The target is the DUF930 domain-containing protein from Stappiaceae.

Target sequence: MRSNVDGVGHSRLQFCALEAMEQVGTYTQELRPDRLVPYALKTTVQNGLELYAPAGAVRSQGNWYELAYRCLLNEAGDRVMDFQFVLGPPVPENLWDDHGLAAVH

Starting antibody Fv, heavy chain (HC) and light chain (LC), each numbered sequentially from its own first residue: VH: QVQLQQSGDDLVKPGASVKLSCKASGYTSTKQNMDWIKQRPGQGLEWIGRINNRYNGEYYNEIFKGKATLTVDISSSTAYIQLSSLSSEDSAVYFCARDDNTPFFSVYWGQGTSVTVSS VL: DIQMTQSPASLSASVGETVTITCRTSGDIYDLFAWYQQKQGKSPQLLVYNARYLADGVPSRFSGSGSVTQYTLKISSLQPEDFGNYYCQHEKLGLDTFGGGTKVEIK

The two are predicted to dock like this:
Amino acid sequence: MRSNVDGVGHSRLQFCALEAMEQVGTYTQELRPDRLVPYALKTTVQNGLELYAPAGAVRSQGNWYELAYRCLLNEAGDRVMDFQFVLGPPVPENLWDDHGLAAVH
Amino acid sequence: QVQLQQSGDDLVKPGASVKLSCKASGYTSTKQNMDWIKQRPGQGLEWIGRINNRYNGEYYNEIFKGKATLTVDISSSTAYIQLSSLSSEDSAVYFCARDDNTPFFSVYWGQGTSVTVSS
Amino acid sequence: DIQMTQSPASLSASVGETVTITCRTSGDIYDLFAWYQQKQGKSPQLLVYNARYLADGVPSRFSGSGSVTQYTLKISSLQPEDFGNYYCQHEKLGLDTFGGGTKVEIK
């Protein structure tokens, strides 16, 4: 059961975070996402195969932007079946440290 | 601006099938999702399902499984709903609707297509 | 599954009055919530998204509020063009997402 899966919840968060960054990068050519913190400003919610990040943050070129997203996974938890997001304004720089938002690489 | 143009109204016989279309224009995003909503005369809105061509997925309200089939033709930017085994309960206006990358909710709506199932 | 109850089913009001419409859910929906207006013979129009933000072009006399399991649409200083049907919606895949509707009629 656990041989090659080191945390099904962790893998689901990774698939959704990667999709979120790709969706943002496809949505606008002004951003090149390179990091995402799903729980930056509020805790994530998991309801079965549905992951909701109400107040995450995405980094692009040294700046953090608010990002909310919903991610639906297949039953195996290894493929995104549906995705929606809302890209928000820059996160004020004075909040970065308290929320684990690193400016660097 | 995005506009959703739906096919013309249909009068059909019980037991037949009908295929309705919804053509998107003014939209250049690679996002190819579409929601379908049913409204019977004098009644509320009822979500039928959603097709998301990016992920090759369609999802239905349980009560419409077996009744509705959603498809998309990417080359023509046209979404379709096929309704099978029509009965009087299928007489309704059918809307297509689409979100705008952000927010999560349907910003663009087609004008609706009226389907009348006559006995 | 999340159950949604919209109330009232209908109300009558005069121009200039303030009215409120409420939707209650059986569980927390995290402000994934919207309000739509539908005039007779027309398509629905998005009024409020994410519980409280006005869609583009919506007059400021409309406001959304609430959280967790109770959400309210308020129409201040009702105008003649505001009569019609109002629907709440929460976003959840594979489930009935609309409230039953509220008809707002002129008194």
């Amino acid at each position: 059961m656990r041989s090659n899966v080191d945390g099904v919840g962790h893998s689901r968060l990774q698939f959704c975070a990667l999709e979120a960054m790709e969706q943002v990068g496809t949505y606008t050519q002004e951003l090149r996402p390179d990091r995402l913190v799903p729980y930056a400003l509020k805790t994530t919610v998991q309801n079965g195969l549905e992951l909701y990040a109400p107040a995450g943050a995405v980094r692009s070129q040294g700046n953090w932007y608010e990002l909310a997203y919903r991610c639906l996974l297949n039953e195996a938890g290894d493929r995104v079946m549906d995705f929606q997001f809302v890209l928000g304004p820059p996160v004020p720089e004075n909040l970065w440290d308290d929320h684990g938002l690193a400016a660097v690489h | 601006q995005v506009q959703l143009q739906q096919s013309g109204d249909d009068l059909v016989k019980p037991g037949a099938s009908v295929k309705l279309s919804c053509k998107a224009s003014g939209y250049t995003s690679t996002k190819q999702n579409m929601d379908w909503i049913k409204q019977r005369p004098g009644q509320g809105l009822e979500w039928i399902g959603r097709i998301n061509n990016r992920y090759n997925g369609e999802y239905y309200n349980e009560i419409f499984k077996g009744k509705a089939t959603l498809t998309v033709d990417i080359s023509s930017s046209t979404a379709y709903i096929q309704l099978s085994s029509l009965s009087s309960e299928d007489s309704a206006v059918y809307f297509c609707a689409r979100d705008d990358n952000t927010p999560f909710f349907s910003v663009y709506w087609g004008q609706g297509t009226s389907v009348t199932v006559s006995s | 599954d999340i159950q949604m109850t919209q109330s009232p089913a209908s109300l009558s009001a005069s121009v200039g009055e303030t009215v409120t419409i409420t939707c209650r859910t059986s569980g927390d929906i995290y402000d994934l919530f919207a309000w739509y207006q539908q005039k007779q013979g027309k398509s629905p129009q998005l009024l409020v998204y994410n519980a409280r933000y006005l869609a583009d072009g919506v007059p400021s006399r409309f406001s959304g509020s609430g959280s967790v399991t109770q959400y309210t649409l308020k129409i201040s200083s009702l105008q003649p063009e505001d009569f019609g049907n109002y629907y709440c919606q929460h976003e959840k895949l594979g489930l009935d997402t609309f409230g039953g509707g509220t008809k707002v009629e002129i008194k």

The structures and the verdicts on binding below are all computed estimates of interface quality; no experiment stands behind them.

The first candidate carried two HC mutations, R to T at position 50 and F to G at position 104, and was predicted to impair binding relative to the starting design, which stayed the incumbent. In the incumbent, R50 in CDR-H2 formed a salt bridge with target D82. F104 in CDR-H3 packed against target Y52, Y69, R70, Q84, F85 and V86, and its backbone hydrogen-bonded to Q84. The variant's own interface could not be modelled reliably, so its new contacts are unknown. Threonine has no charge to offer D82 and glycine has no side chain to pack, so either loss may have contributed.

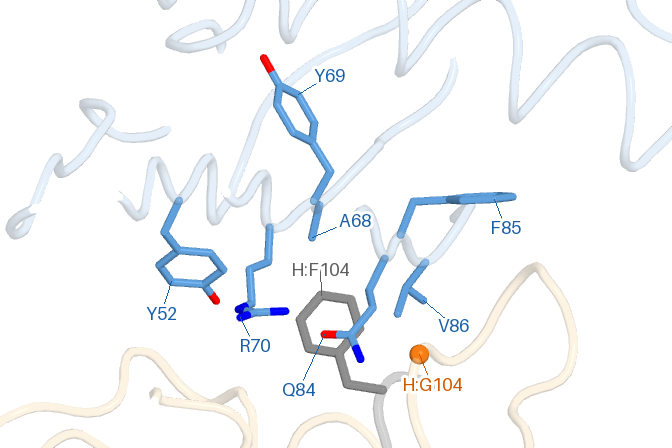
HC F104G, with the old side chain in gray, the new residue in orange and target residues Y52, A68, Y69, R70, Q84, F85 and V86 in blue. Dashes in these pictures mark polar contacts in a single prediction; the text follows the consensus of the predictions, so the two can differ.

The next candidate changed HC R to M at position 50 and HC Y to R at position 55. Its predicted affinity fell, and the incumbent was kept. Both residues sit in CDR-H2. R50 again stood to lose its salt bridge with target D82, while Y55 had hydrogen-bonded to target E19 and Q23 and packed on E19, V80, M81, D82 and F83. No dependable model of the altered contacts emerged. Methionine is about as long as arginine but uncharged, which probably cost the pairing with D82; how much R55 added to the damage can't be separated.

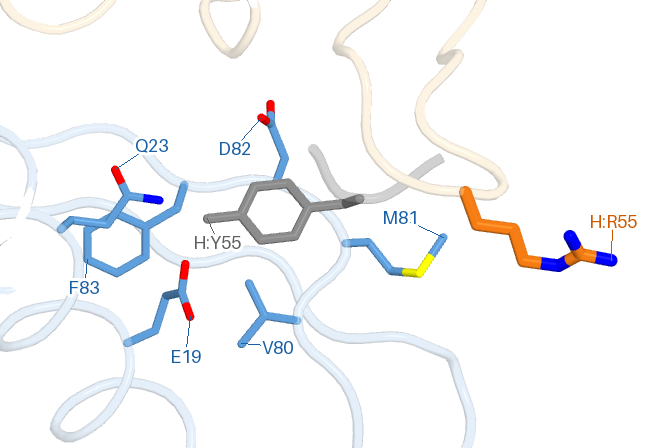
HC Y55R, laid onto the earlier design's pose, with target residues E19, Q23, V80, M81, D82 and F83.

Two more CDR-H2 mutations followed, HC Y to F at position 55 and HC Y to N at position 59, and the pair was expected to reduce affinity. The incumbent's Y55 combined hydrogen bonds to target E19 and Q23 with broad packing, and Y59 packed on target L72. The variant's pose was too uncertain to read. Phenylalanine keeps the ring but lacks the hydroxyl, so the loss of hydrogen bonding at position 55 is one plausible reason; the smaller N59 is another.

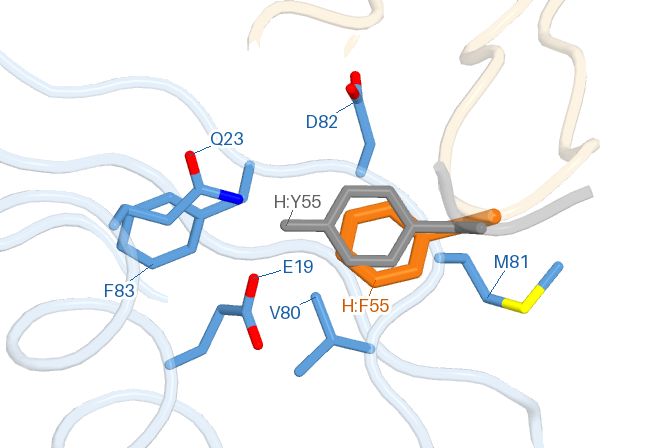
HC Y55F, with target residues E19, Q23, V80, M81, D82 and F83.

A single mutation in CDR-H3 came next, HC D to S at position 100. Binding was predicted to be impaired, so the incumbent held its place. The result is hard to explain, because D100 made no steady contact with the target and the model of S100 was not reliable enough to show a new one. The contacts leave the cause open.

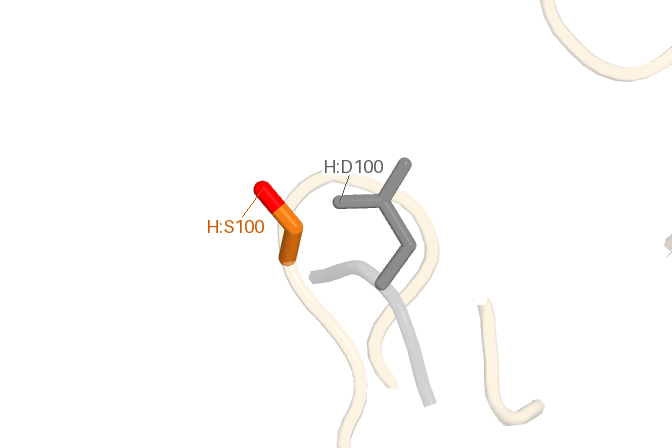
HC D100S, where no target residue lies close enough to be drawn.

Another candidate paired HC R to T at position 54 with HC Y to N at position 59, both in CDR-H2. It too was predicted to bind less well than the incumbent. R54 had made a salt bridge with target E19 and packed on Q23; Y59 had rested against L72. What replaced those contacts could not be modelled with confidence. Threonine is short and uncharged, so it probably could not stand in for arginine opposite the acidic E19, although N59 may share the blame.

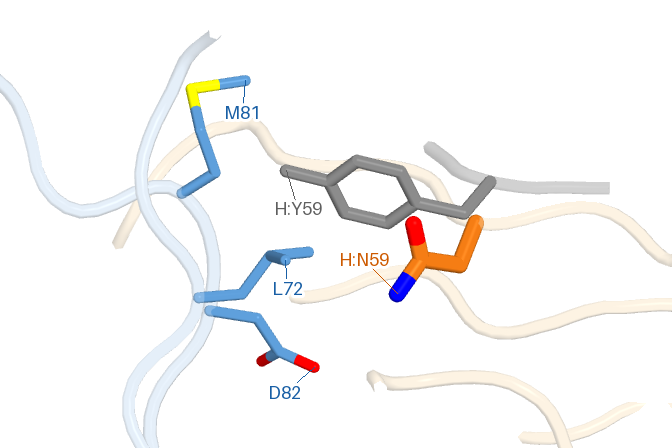
HC Y59N, laid onto the earlier design's pose, with target residues L72, M81 and D82.

The following candidate joined the two chains' third loops: HC T to R at position 102 and LC L to Y at position 93. Predicted affinity declined, leaving the incumbent in place. T102 had packed on target F85, and L93 on target L72. No trustworthy arrangement of the new side chains was obtained. Both replacements are considerably larger than the originals, so crowding is a reasonable suspicion, but the pair doesn't reveal which one mattered.

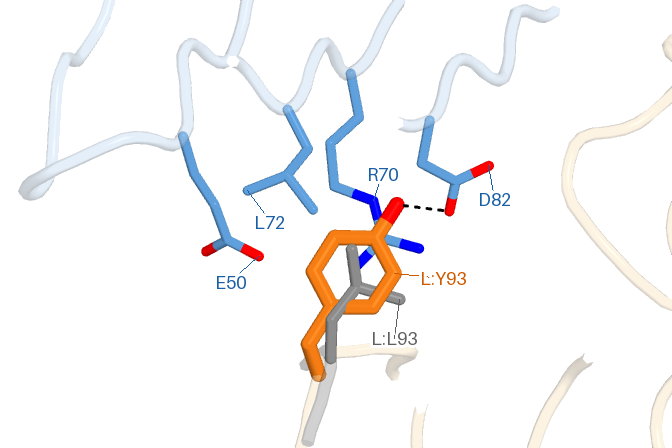
LC L93Y, with target residues E50, R70, L72 and D82.

HC F to L at position 104 and LC L to V at position 32 were then tried together, and the combination was predicted to weaken binding. F104 was the CDR-H3 residue packed across target Y52, Y69, R70, Q84, F85 and V86, while L32 in CDR-L1 touched Y52. The modelled interface was again unclear. Both mutations keep a hydrophobic side chain but shrink it, which suggests that hydrophobicity without enough surface was insufficient here.

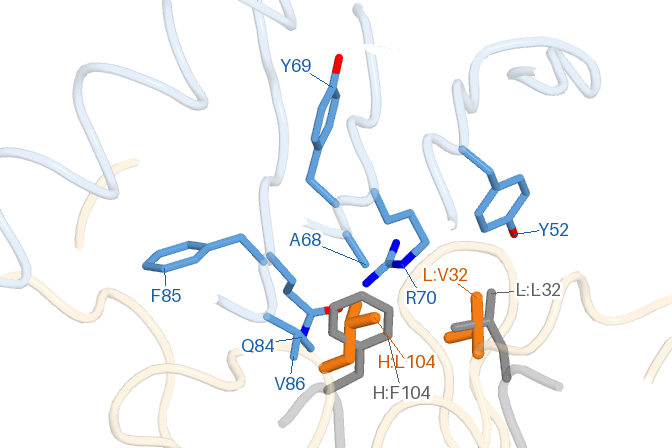
HC F104L and LC L32V, with target residues Y52, A68, Y69, R70, Q84, F85 and V86.

One CDR-H2 mutation, HC G to N at position 57, was predicted to improve binding, and this candidate became the new incumbent. G57 had made no steady contact with the target. N57 packed on target M81, and LC L93 also gained packing on C71. Glycine has no side chain, so the likeliest benefit is simply that asparagine supplied one where the target was within reach.

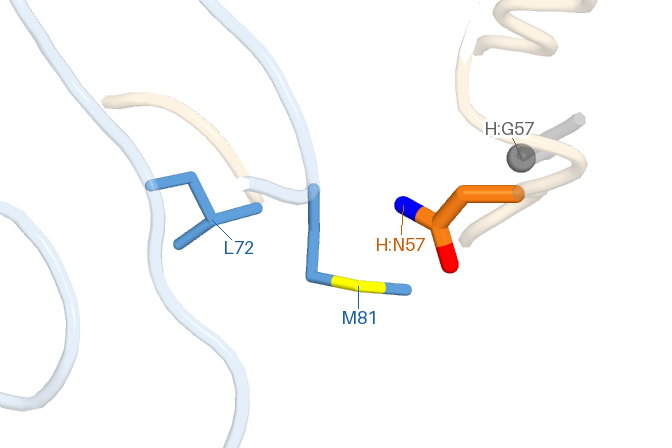
HC G57N, with target residues L72 and M81.

With N57 carried forward, a candidate changed two neighbors in CDR-L3: LC K to H at position 92 and LC L to R at position 93. Predicted affinity fell sharply, and the incumbent stood. K92 had hydrogen-bonded to and packed on target N47. L93 had packed among target E50, R70, C71, L72, D82 and Q84, with its backbone hydrogen-bonded to E50. The new contacts were not resolved with any confidence. A long, charged arginine probably suits that crowded position poorly, though the loss of K92 may also have counted.

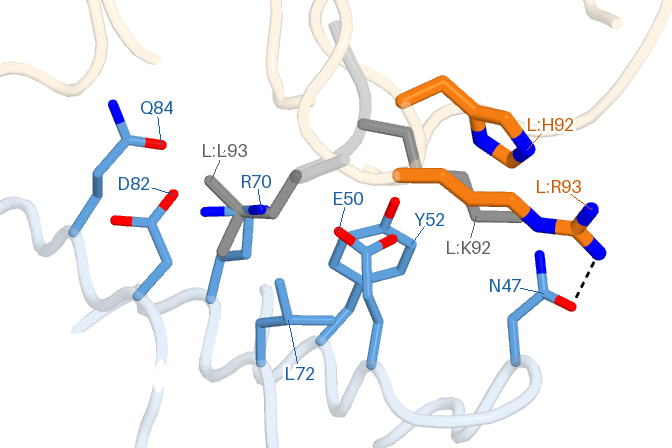
LC L93R and K92H, with target residues N47, E50, Y52, R70, L72, D82 and Q84.

A lone, conservative mutation, HC R to K at position 54, was predicted to impair binding severely. In the incumbent, R54 formed a salt bridge with target E19. Lysine is also positively charged, yet no confident model showed it taking over that role. Since nothing else was changed, the drop belongs to this substitution, and it suggests that positive charge alone is not enough: arginine's larger head group, with more hydrogen-bonding capacity, may be what the site needs.

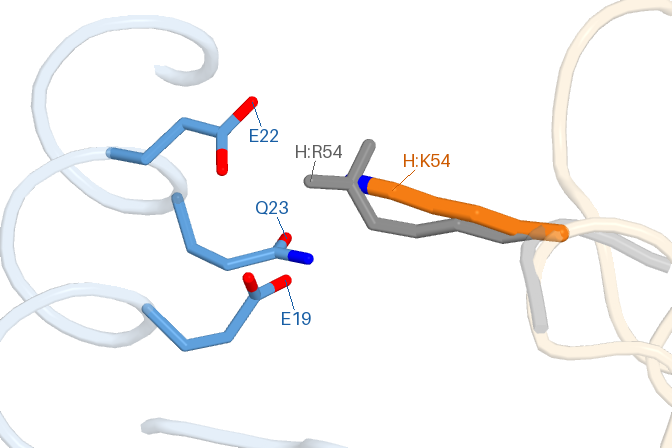
HC R54K, with target residues E19, E22 and Q23.

The next pair was HC N to K at position 52 in CDR-H2 and HC T to V at position 102 in CDR-H3. It was expected to reduce affinity by a wide margin, and the incumbent remained. N52 had hydrogen-bonded to and packed on target D82, whereas T102 had only brushed Y27, F85, V86 and L87. The replacements could not be placed reliably. Lysine's charge should not be unwelcome beside D82, so its greater length is the more likely difficulty, but neither mutation was tested alone.

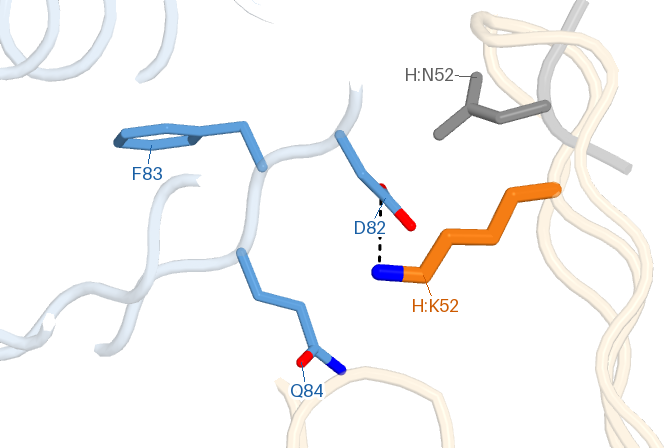
HC N52K, with target residues D82, F83 and Q84.

Position 102 changed again in a candidate with HC T to K there and LC L to Q at position 32. This one was predicted to improve binding by a large margin and took over as the incumbent. L32 had packed on target Y52 and R70. Q32 kept the packing on Y52, gave up that on R70, and hydrogen-bonded to target N47 and E50. K102 merely grazed V86. Elsewhere, LC L93 gained packing on F83 while LC Y30 lost its packing on Y52. Glutamine's polar side chain offers a sensible reason for the gain, since leucine's cannot hydrogen-bond, but the share owed to K102 is unknown.

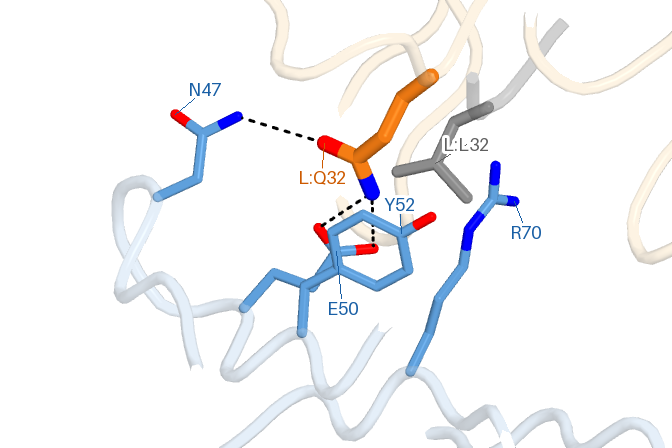
LC L32Q, with target residues N47, E50, Y52 and R70.

From that design, HC Y to L at position 55 and HC F to Y at position 104 were introduced together, and predicted affinity dropped heavily. Here the variant's contacts could be read. L55 still packed on target V80, M81 and D82, but lost packing on E19 and F83 and the hydrogen bonds to E19 and Q23. Y104 retained only a slight touch on V86, where F104 had packed on A68, Y69, R70, Q84, F85 and V86 and hydrogen-bonded to Q84 through its backbone. LC E91 also lost its backbone hydrogen bond to R70, and HC R54's new packing on Q23 did not compensate. Leucine cannot replace tyrosine's hydrogen bonds, and the added hydroxyl may suit F104's largely hydrophobic surroundings badly.

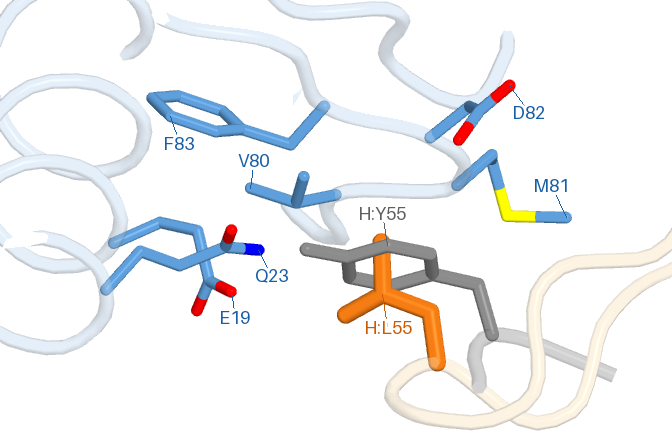
HC Y55L, with target residues E19, Q23, V80, M81, D82 and F83.

HC N to P at position 53 in CDR-H2 and HC P to T at position 103 in CDR-H3 formed the next candidate. It was predicted to enhance binding and became the incumbent. Neither mutated position explains this directly: residue 53 had no steady target contact before or after, and residue 103 only skimmed V86 in both designs. The gains appeared nearby, with HC N101 hydrogen-bonding to the backbone of target F85 and LC Y30 packing on N47 and Y52. An indirect effect on loop shape is possible, but the contacts don't establish it.

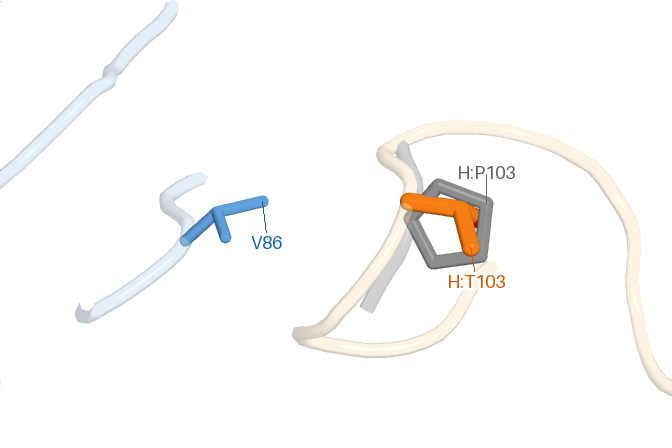
HC P103T, with target residue V86.

A further candidate combined HC N to F at position 33 in CDR-H1 with HC N to E at position 101 in CDR-H3, and its predicted affinity was lower than the incumbent's. F33 gained only a faint contact with target Q84. N101 had packed on Y27 and F85 and hydrogen-bonded to the backbone of F85; E101 instead hydrogen-bonded to and packed on Y27, losing F85. HC N57 also lost its packing on M81, and HC F104 its backbone hydrogen bond to Q84. The longer, charged glutamate probably could not reproduce asparagine's place beside F85, though F33 may have contributed.

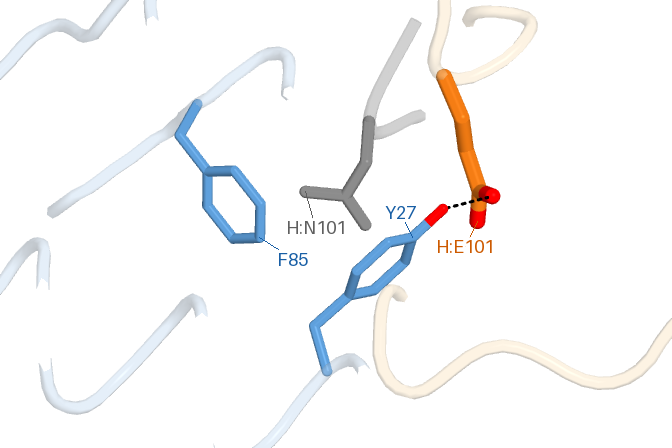
HC N101E, with target residues Y27 and F85.

The overall best was therefore the design carrying HC G57N, T102K, N53P and P103T with LC L32Q, predicted to bind far better than the starting antibody.

Final design: VH: QVQLQQSGDDLVKPGASVKLSCKASGYTSTKQNMDWIKQRPGQGLEWIGRINPRYNNEYYNEIFKGKATLTVDISSSTAYIQLSSLSSEDSAVYFCARDDNKTFFSVYWGQGTSVTVSS VL: DIQMTQSPASLSASVGETVTITCRTSGDIYDQFAWYQQKQGKSPQLLVYNARYLADGVPSRFSGSGSVTQYTLKISSLQPEDFGNYYCQHEKLGLDTFGGGTKVEIK

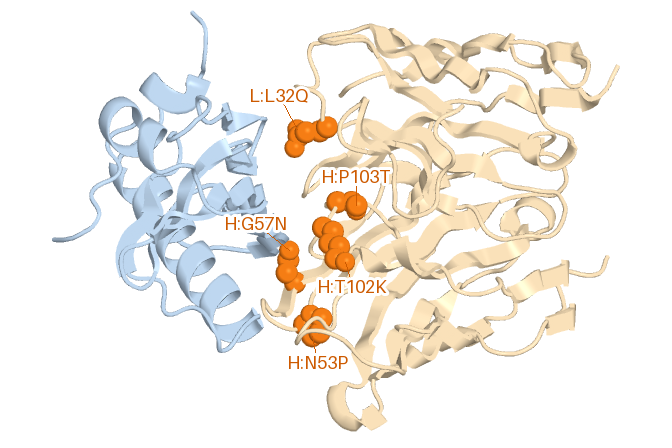
The whole final complex, with the target in pale blue, the binder in pale orange and the side chains that differ from the start as orange spheres.

Taken together, the predictions favor a binder that answers this target's acidic residues precisely and covers its hydrophobic strands well. In CDR-H2, they favor arginine at HC 54 opposite target E19, where even lysine alone was predicted to be much worse. Arginine at HC 50, paired with D82, also looks worth keeping, though its replacements were tested only alongside other mutations. The same caution applies to HC Y55, which needs both a ring to pack and a hydroxyl to hydrogen-bond; arginine, phenylalanine and leucine all appeared in losing pairs. HC Y59, beside L72 and D82, seems to want its aromatic bulk, and HC N52 a compact polar side chain near D82. A small polar side chain at HC 57 is favored over none.

In CDR-H3, a large, nonpolar aromatic at HC 104 appears best suited to the surface from A68 to V86: glycine, leucine and tyrosine all came in losing combinations. Asparagine at HC 101 fits beside Y27 and F85 in the final model. On the light chain, the predictions favor a polar, hydrogen-bonding glutamine at position 32, near N47, E50 and Y52, and a medium-sized hydrophobic leucine at 93. K92 contacts N47 and E50 and is best left alone until it is tested separately.

What to avoid is stripping charge from the arginines, trimming the aromatics, or forcing bulk or charge into the site of L93. Contacts are not the whole story, either: D100 touches nothing steadily, yet changing it to serine was predicted to hurt, while the paired changes at 53 and 103 were predicted to help with little direct contact of their own.